Client: An asparagine sits amid hydrophobic strand residues at the site I care about, on a DUF1934 domain-containing protein from Mycoplasma.

The target is: MQLEFKSIVLSNGNEFITQYTSSYTEDTEDEYIVLKFQDNKNKLQTIKISQNKVFIQDDLQLFELQYKKYCLIHYLVQNNHINFYTYLKQLLIDRNEIKIQYDLVDNLTNKTILASVEVNIKTN

My starting nanobody is: QVQLVESGGGLVRTGGSLRLSCAASGSGVNIYLAKWYRQAPGLQREWIATIQRGEPPTYASSVEGRFTGSRENEETVYLYLNNLEPEDTAVYYCEVIVIPYFESYWGQGTQVTVSS

Predicted structure:
């Protein structure tokens, strides 16, 4: 089974596009569709998708996304502990297509958008 | 890919001042957090300053009041070294965390030498 992954990330007026095709597995865990695949750098990605929540996990990092809610993310990079929030703006689940749109936001006071992300996943 | 270059080091007399620069280049570079460190010969690397978007800079007690960090723009931060003393002699390093992917980059360092 093959999936097509595409992400568009907008940050500070710049656009970053990642696109690839990968073999994937699909499972069901409770209310979640669970997709597992390798990205274009051969890193394992796990995406769990429900009606209003998405979990995106690579090796060490888990992003929780909840529809129209701010979720606190604790991120560790090279011994730097940083916090930011995710905000899931749109989640569309069709038979063979998933679209996920979310923001990364610095804090709940300023709500400065650090990045806006659109992910499209097409399955066969 | 991001490349990070520190500059502004050199030889200066006691009581002198220098401005160190940490400049990142690459497509779409946006520094979220920068940390300055220094390492004197035979000693462990020492954190000295943090410059984070949206927050006041913070400093190690050893340099507070003498050193000032600032953000120039999305791609460049500075460290102003004032009232330098011989014990400030070290290689100074910058680490940056860039967004949107929160990637860490280090420069190669810039030498600061303070003579009596």
């Amino acid at each position: 089974m093959q999936l097509e992954f595409k992400s568009i990330v907008l940050s500070n007026g710049n656009e970053f596009i990642t696109q690839y095709t990968s073999s994937y597995t699909e499972d069901t865990e409770d209310e979640y569709i669970v997709l597992k695949f390798q990205d274009n750098k051969n890193k394992l990605q796990t995406i769990k998708i429900s009606q209003n929540k998405v979990f995106i996990q690579d090796d060490l990092q888990l992003f929780e996304l909840q529809y129209k809610k701010y979720c606190l993310i604790h991120y560790l990079v090279q011994n730097n502990h940083i916090n930011f929030y995710t905000y899931l703006k749109q989640l569309l689940i069709d038979r063979n297509e998933i679209k996920i749109q979310y923001d990364l936001v610095d804090n709940l006071t300023n709500k400065t958008i650090l990045a806006s992300v659109e992910v499209n996943i097409k399955t066969n | 890919q991001v490349q990070l270059v520190e500059s502004g080091g050199g030889l200066v007399r006691t009581g002198g001042s220098l401005r160190l620069s940490c400049a990142a280049s690459g497509s779409g570079v946006n520094i979220y957090l920068a940390k300055w460190y220094r390492q004197a010969p035979g000693l462990q690397r020492e954190w000295i300053a943090t410059i984070q978007r949206g927050e006041p800079p913070t400093y190690a007690s050893s340099v507070e009041g003498r050193f000032t960090g600032s953000r120039e723009n999305e791609e460049t931060v500075y460290l102003y070294l004032n009232n330098l003393e011989p014990e400030d002699t070290a290689v100074y390093y910058c680490e940056v965390i860039v967004i949107p992917y929160f990637e860490s980059y280090w420069g190669q360092g810039t030498q600061v030498t303070v003579s009596s």

Consultant: That is target Asn80, hydrogen-bonded to binder Lys35 and Glu95. Numbering is sequential along each chain, with no antibody scheme. Every structure and outcome here is computed rather than measured. Each mutant is built on and compared with the template, the best design so far, which changes only when a mutant beats it.

Client: What about Asn30Ser and Tyr32Leu in CDR1, with Pro100Met in CDR3? On the target, the asparagine touches Asn12, the tyrosine Ile82 and Leu114, and the proline Val9, Ser11 and Phe16.

Consultant: This mutant is less likely to bind, by the model. Methionine keeps proline's partners, but serine makes only faint contact and leucine loses target Leu114. Thinner packing may be responsible, though no single replacement can be blamed.

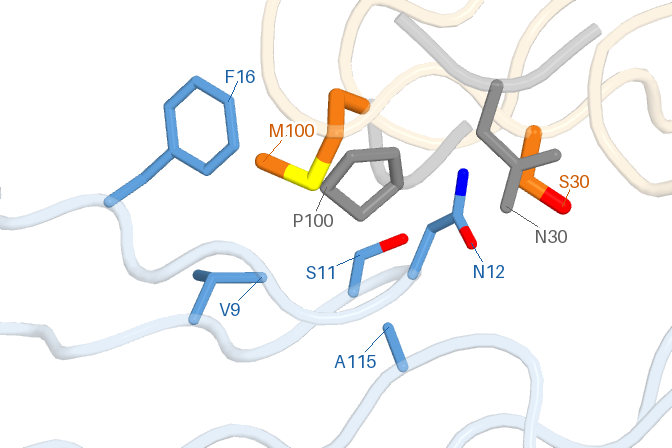
Pro100Met and Asn30Ser, old side chains gray and new ones orange, with target Val9, Ser11, Asn12 and Phe16 in blue. Each close-up shows one of several predicted models, with close polar atoms joined by dashes; some don't hold up in repeat predictions, and the text doesn't count them.

Client: And Val29Tyr, Leu33Val and Glu95Gln? Valine grazes target Asn12, leucine grazes target Asn80 and Ile82, and glutamate bonds to that same Asn80.

Consultant: They are computed to be unfavorable. Tyrosine reaches target Phe16, valine stays peripheral and glutamine keeps the hydrogen bond, so the contacts offer no clear explanation.

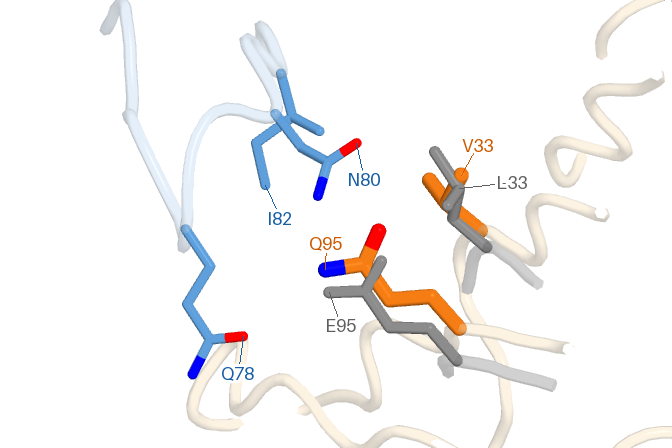
Glu95Gln and Leu33Val with target Gln78, Asn80 and Ile82.

Client: Pro100Val with Tyr101Ile? Both original residues rest against target Val9 and Phe16.

Consultant: By the model, that mutant is far less likely to bind. Valine retains only target Val9, and isoleucine has no lasting contact. The two rings probably cover target Phe16 better than branched side chains do.

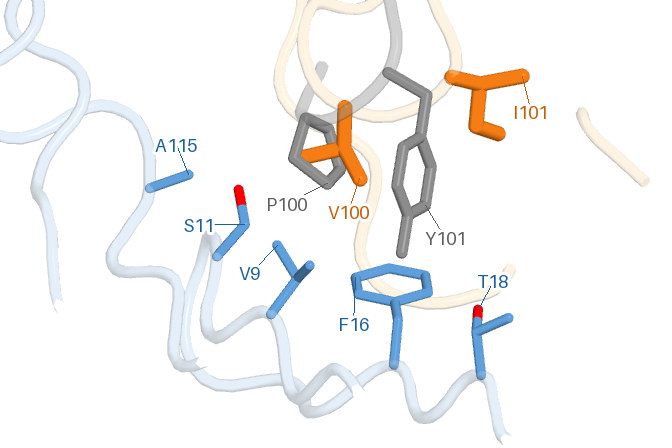
Pro100Val and Tyr101Ile with target Val9, Ser11 and Phe16.

Client: What if Tyr101Asp joins Gly28Leu and Asn30Gly? Binder Gly28 skims target Asn14 and Phe16, while binder Asn30 leans on target Asn12.

Consultant: The combination is computed to be unfavorable. Leucine gains nothing, and glycine and aspartate both let go of the target. A charged carboxylate is plausibly a poor substitute for a ring on a hydrophobic patch.

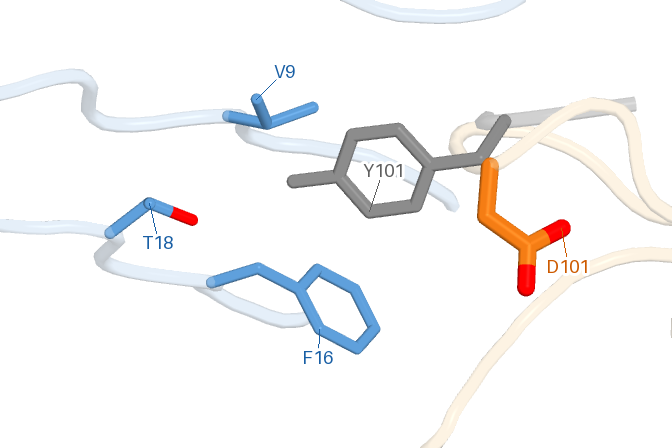
Tyr101Asp with target Val9, Phe16 and Thr18.

Client: How about Tyr101Ile with Val29Pro and Leu33Ser, two positions that only brush the target?

Consultant: The model makes it less likely to bind. Proline's backbone hydrogen-bonds to target Asn12, but neither serine nor isoleucine holds a contact. Losing the tyrosine ring is again a plausible cost.

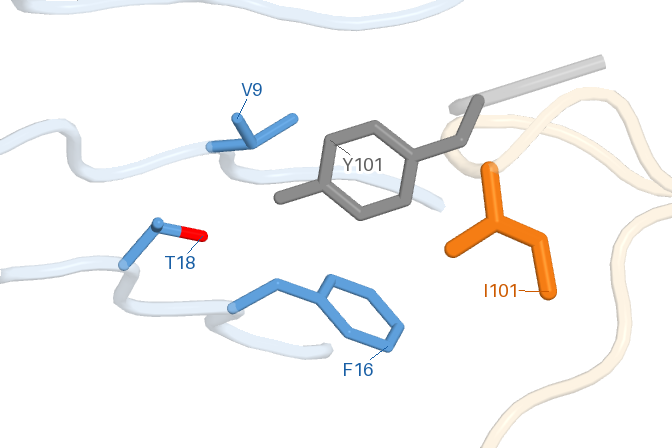
Tyr101Ile with target Val9, Phe16 and Thr18.

Client: Val29Ile alone, where valine grazes target Asn12?

Consultant: It is about as likely to bind, by the model, so the template stands. A hydrogen bond to target Asn12 appears, but through the backbone, so the extra carbon seems to add little.

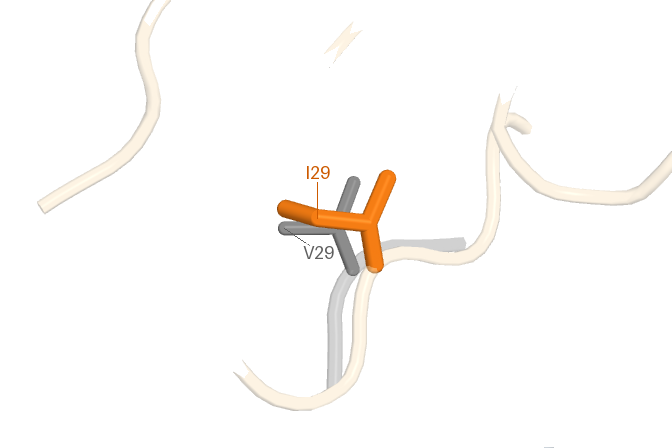
Val29Ile, with no target residue near enough to draw.

Client: What does Phe102Tyr do? That CDR3 ring lies against target Tyr75, Ile82 and Phe84.

Consultant: It is computed to be strongly unfavorable. The ring leaves target Ile82 and picks up target Phe63 and Leu104, while binder Asn30 and Pro100 each lose a contact. Perhaps this template cannot house the hydroxyl without shifting the interface.

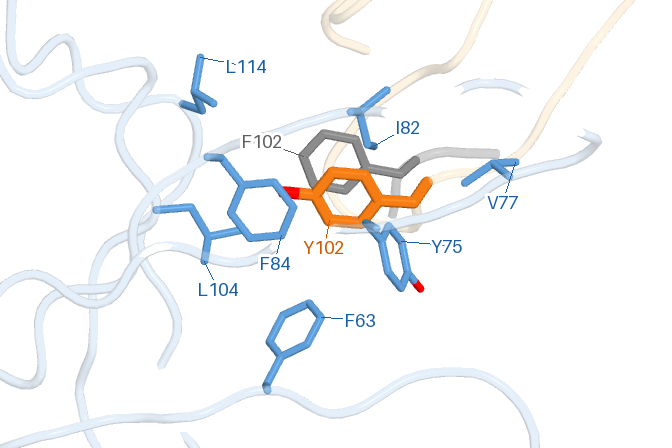
Phe102Tyr with target Phe63, Tyr75, Ile82, Phe84 and Leu104.

Client: And Asn30Lys, at the position resting on target Asn12?

Consultant: Binding is less likely, by the model. Lysine keeps that contact and adds a hydrogen bond to the backbone of target Ile113, so the contacts don't account for the decline.

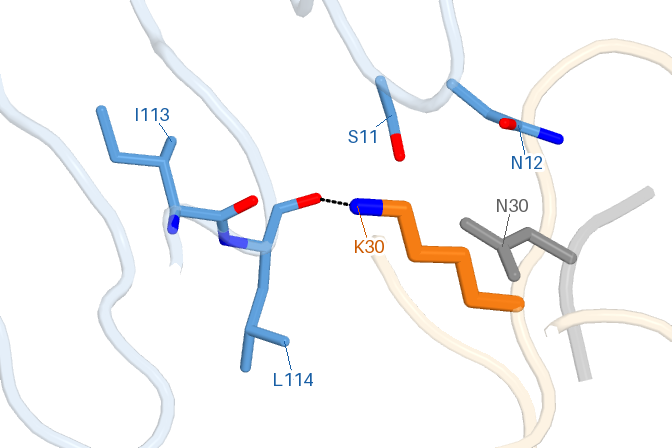
Asn30Lys with target Ser11, Asn12, Ile113 and Leu114.

Client: Tyr32Met? The tyrosine sits on target Ile82 and Leu114.

Consultant: This replacement is computed to be favorable and enters the template. Methionine keeps both partners. The backbones of binder Gly26 and Gly28 now hydrogen-bond to target Asn14 and Ser11, and binder Asn30 to the backbone of target Leu114, although some contacts with target Asn12 and Asn80 go. A slimmer, flexible side chain may let CDR1 settle closer.

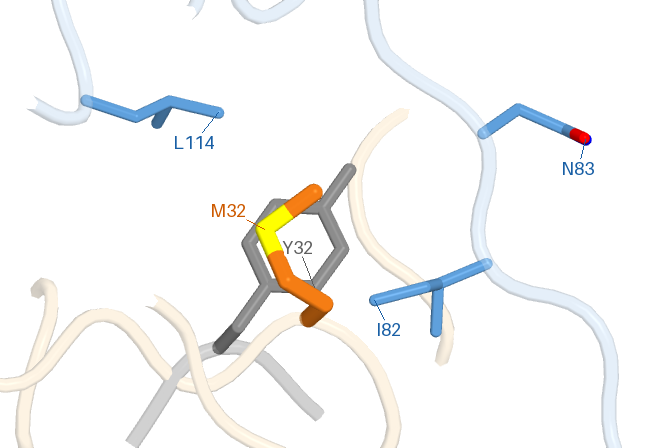
Tyr32Met with target Ile82, Asn83 and Leu114.

Client: What about Ser27Thr with Gly28Pro? The present backbones bond to target Asn14 and Ser11, respectively.

Consultant: The pair leaves the nanobody less likely to bind, by the model. Both bonds vanish, as does the one from binder Gly26. Threonine merely brushes target Phe16, and proline rests on target Asn14. Proline is rigid and lacks an amide hydrogen, which could disrupt this stretch, though threonine may contribute.

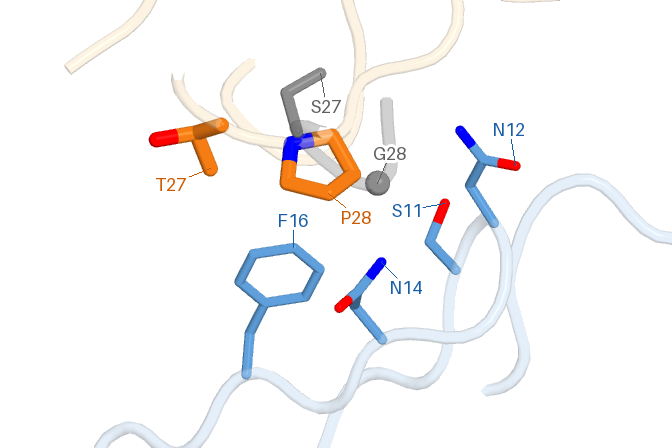
Gly28Pro and Ser27Thr with target Ser11, Asn14 and Phe16.

Client: Ser27Leu, Pro100Ala and Glu103Pro? On the target, serine bonds to Asn14, proline covers Val9, Ser11 and Phe16, and glutamate skims Val77.

Consultant: Together they are computed to be highly unfavorable. The model finds no reliable placement for this nanobody, so there are no contacts to interpret. Moving a proline within CDR3 might distort the loop.

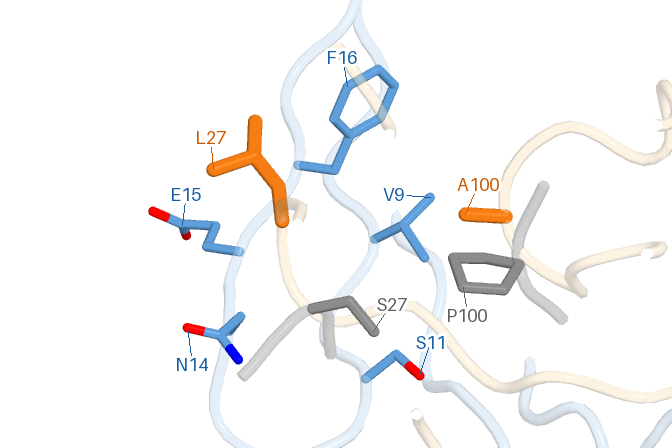
Pro100Ala and Ser27Leu with target Val9, Ser11, Asn14 and Phe16.

Client: And Phe102Tyr on this template, where the phenylalanine meets target Phe63, Tyr75, Phe84 and Leu104?

Consultant: It is computed to be roughly neutral and isn't kept. Tyrosine holds the aromatic partners but loses target Leu104, and binder Ile99 leaves target Leu114. The earlier template differed only at binder position 32, so methionine there apparently makes the hydroxyl tolerable.

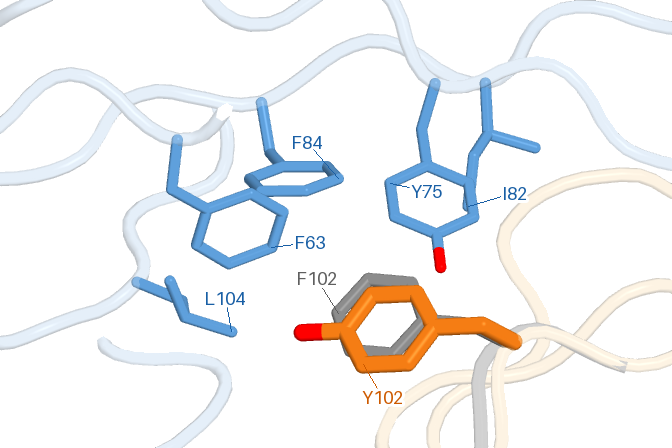
Phe102Tyr with target Phe63, Tyr75, Phe84 and Leu104.

Client: Suppose Phe102Tyr comes with Asn30Val and Gly54Ser. The asparagine bonds to target Ser11 and Leu114; the glycine, in CDR2, has no regular partner.

Consultant: That mutant is more likely to bind, by the model, and becomes the template. Valine gives up those bonds, serine just reaches target Asp106 and Asn107, and tyrosine stays among the aromatics. Binder Met32 gains target Phe84, which may tighten the hydrophobic packing. Since tyrosine alone changes little, the gain presumably needs one or both other replacements.

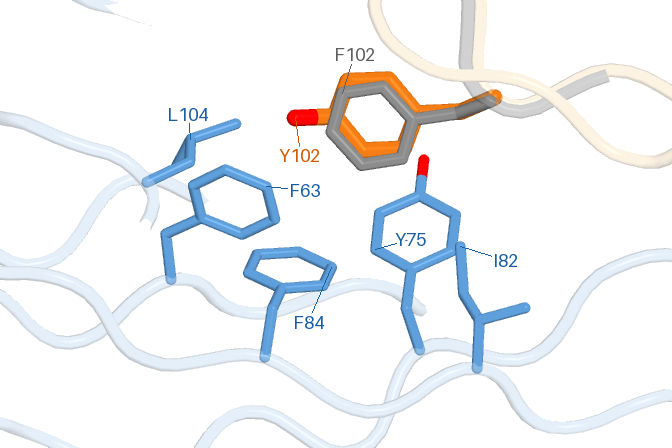
Phe102Tyr with target Phe63, Tyr75, Ile82 and Phe84.

Client: Ser54Asn with Ile97Val? Serine grazes target Asp106 and Asn107, and isoleucine, in CDR3, presses on target Val77, Asn80 and Ile82.

Consultant: The pair is computed to be favorable, and both carry forward. Valine keeps the same partners. Asparagine hydrogen-bonds to both target loop residues, including the backbone of Asp106, and binder Gln52 and Glu95 regain bonds to target His81 and Asn80. The amide's longer reach is a plausible reason, but valine's share is unknown.

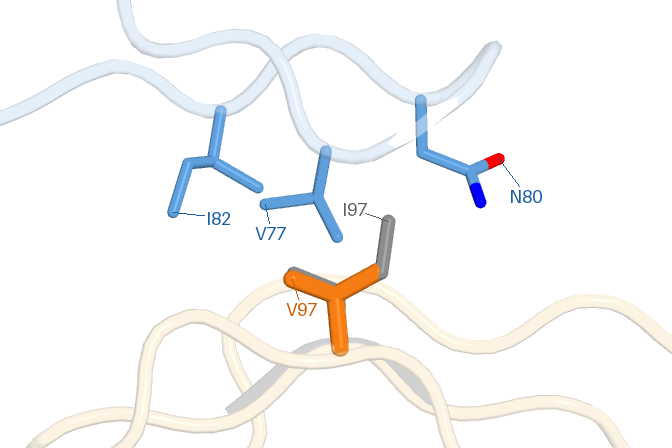
Ile97Val with target Val77, Asn80 and Ile82.

Client: What of Met32Phe with Asn54Ser? Methionine touches target Ile82, Phe84 and Leu114, and asparagine makes those loop bonds.

Consultant: Binding becomes much less likely, by the model. Phenylalanine keeps methionine's partners, but serine bonds only to target Asn107, and binder Ser27 and Gln52 lose hydrogen bonds. A bulky ring may displace CDR1 while serine thins the polar network; the effects can't be separated.

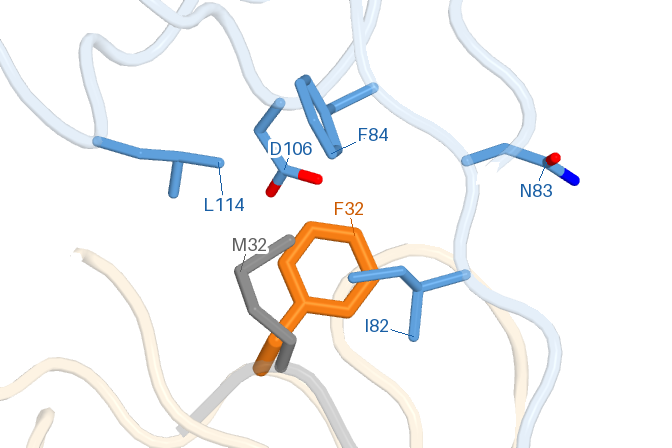
Met32Phe with target Ile82, Phe84 and Leu114.

Client: And Lys35His, Asn54Met and Glu95Gln? Lysine and glutamate bond to target Asn80, asparagine to target Asp106 and Asn107.

Consultant: This set is computed to be unfavorable. Histidine keeps its bond, but glutamine hardly reaches target Asn80, and methionine only lies against target Asn107. Binder Glu103 also loses a salt bridge to target Lys41. The missing polar contacts are the likely cost.

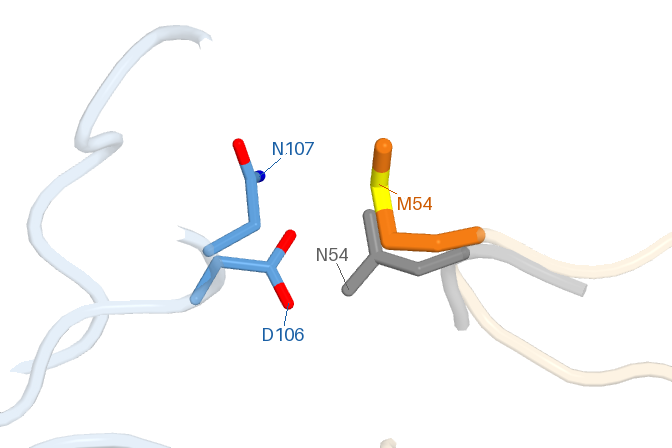
Asn54Met with target Asp106 and Asn107.

Client: Which design comes out best overall?

Consultant: The one carrying Asn30Val, Tyr32Met, Gly54Asn, Ile97Val and Phe102Tyr. By the model, it is far more likely to bind than the starting nanobody, and its interface is confidently predicted.

Its sequence is: QVQLVESGGGLVRTGGSLRLSCAASGSGVVIMLAKWYRQAPGLQREWIATIQRNEPPTYASSVEGRFTGSRENEETVYLYLNNLEPEDTAVYYCEVVVIPYYESYWGQGTQVTVSS

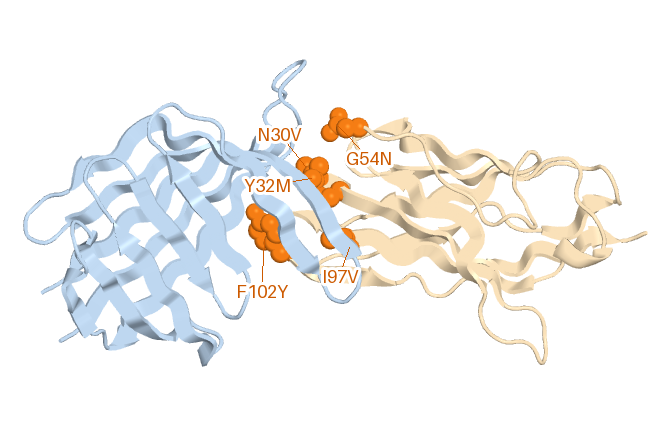
The final complex, target pale blue and binder pale orange, with side chains that differ from the start as orange spheres.

Client: So what does this target want from a binder?

Consultant: The predictions favor a hydrophobic center edged with hydrogen bonds. Flexible methionine at binder position 32, against target Ile82, Phe84 and Leu114, is the only gain shown in isolation. Binder position 97 suits a branched aliphatic residue, and 102 an aromatic ring among target Phe63, Tyr75 and Phe84. Binder Pro100 and Tyr101 cover the target's Val9 and Phe16 patch.

Around these, the model prefers an amide at binder position 54 for target Asp106 and Asn107, binder Lys35 and Glu95 for target Asn80, and small residues at binder positions 27 and 28, whose backbones bond to target Asn14 and Ser11.

It disfavors tyrosine at binder positions 32 and 102 together, and lysine at 30. On the weaker evidence of combined replacements, it also argues against phenylalanine at 32, proline at 28, methionine at 54, and giving up either ring at 100 or 101.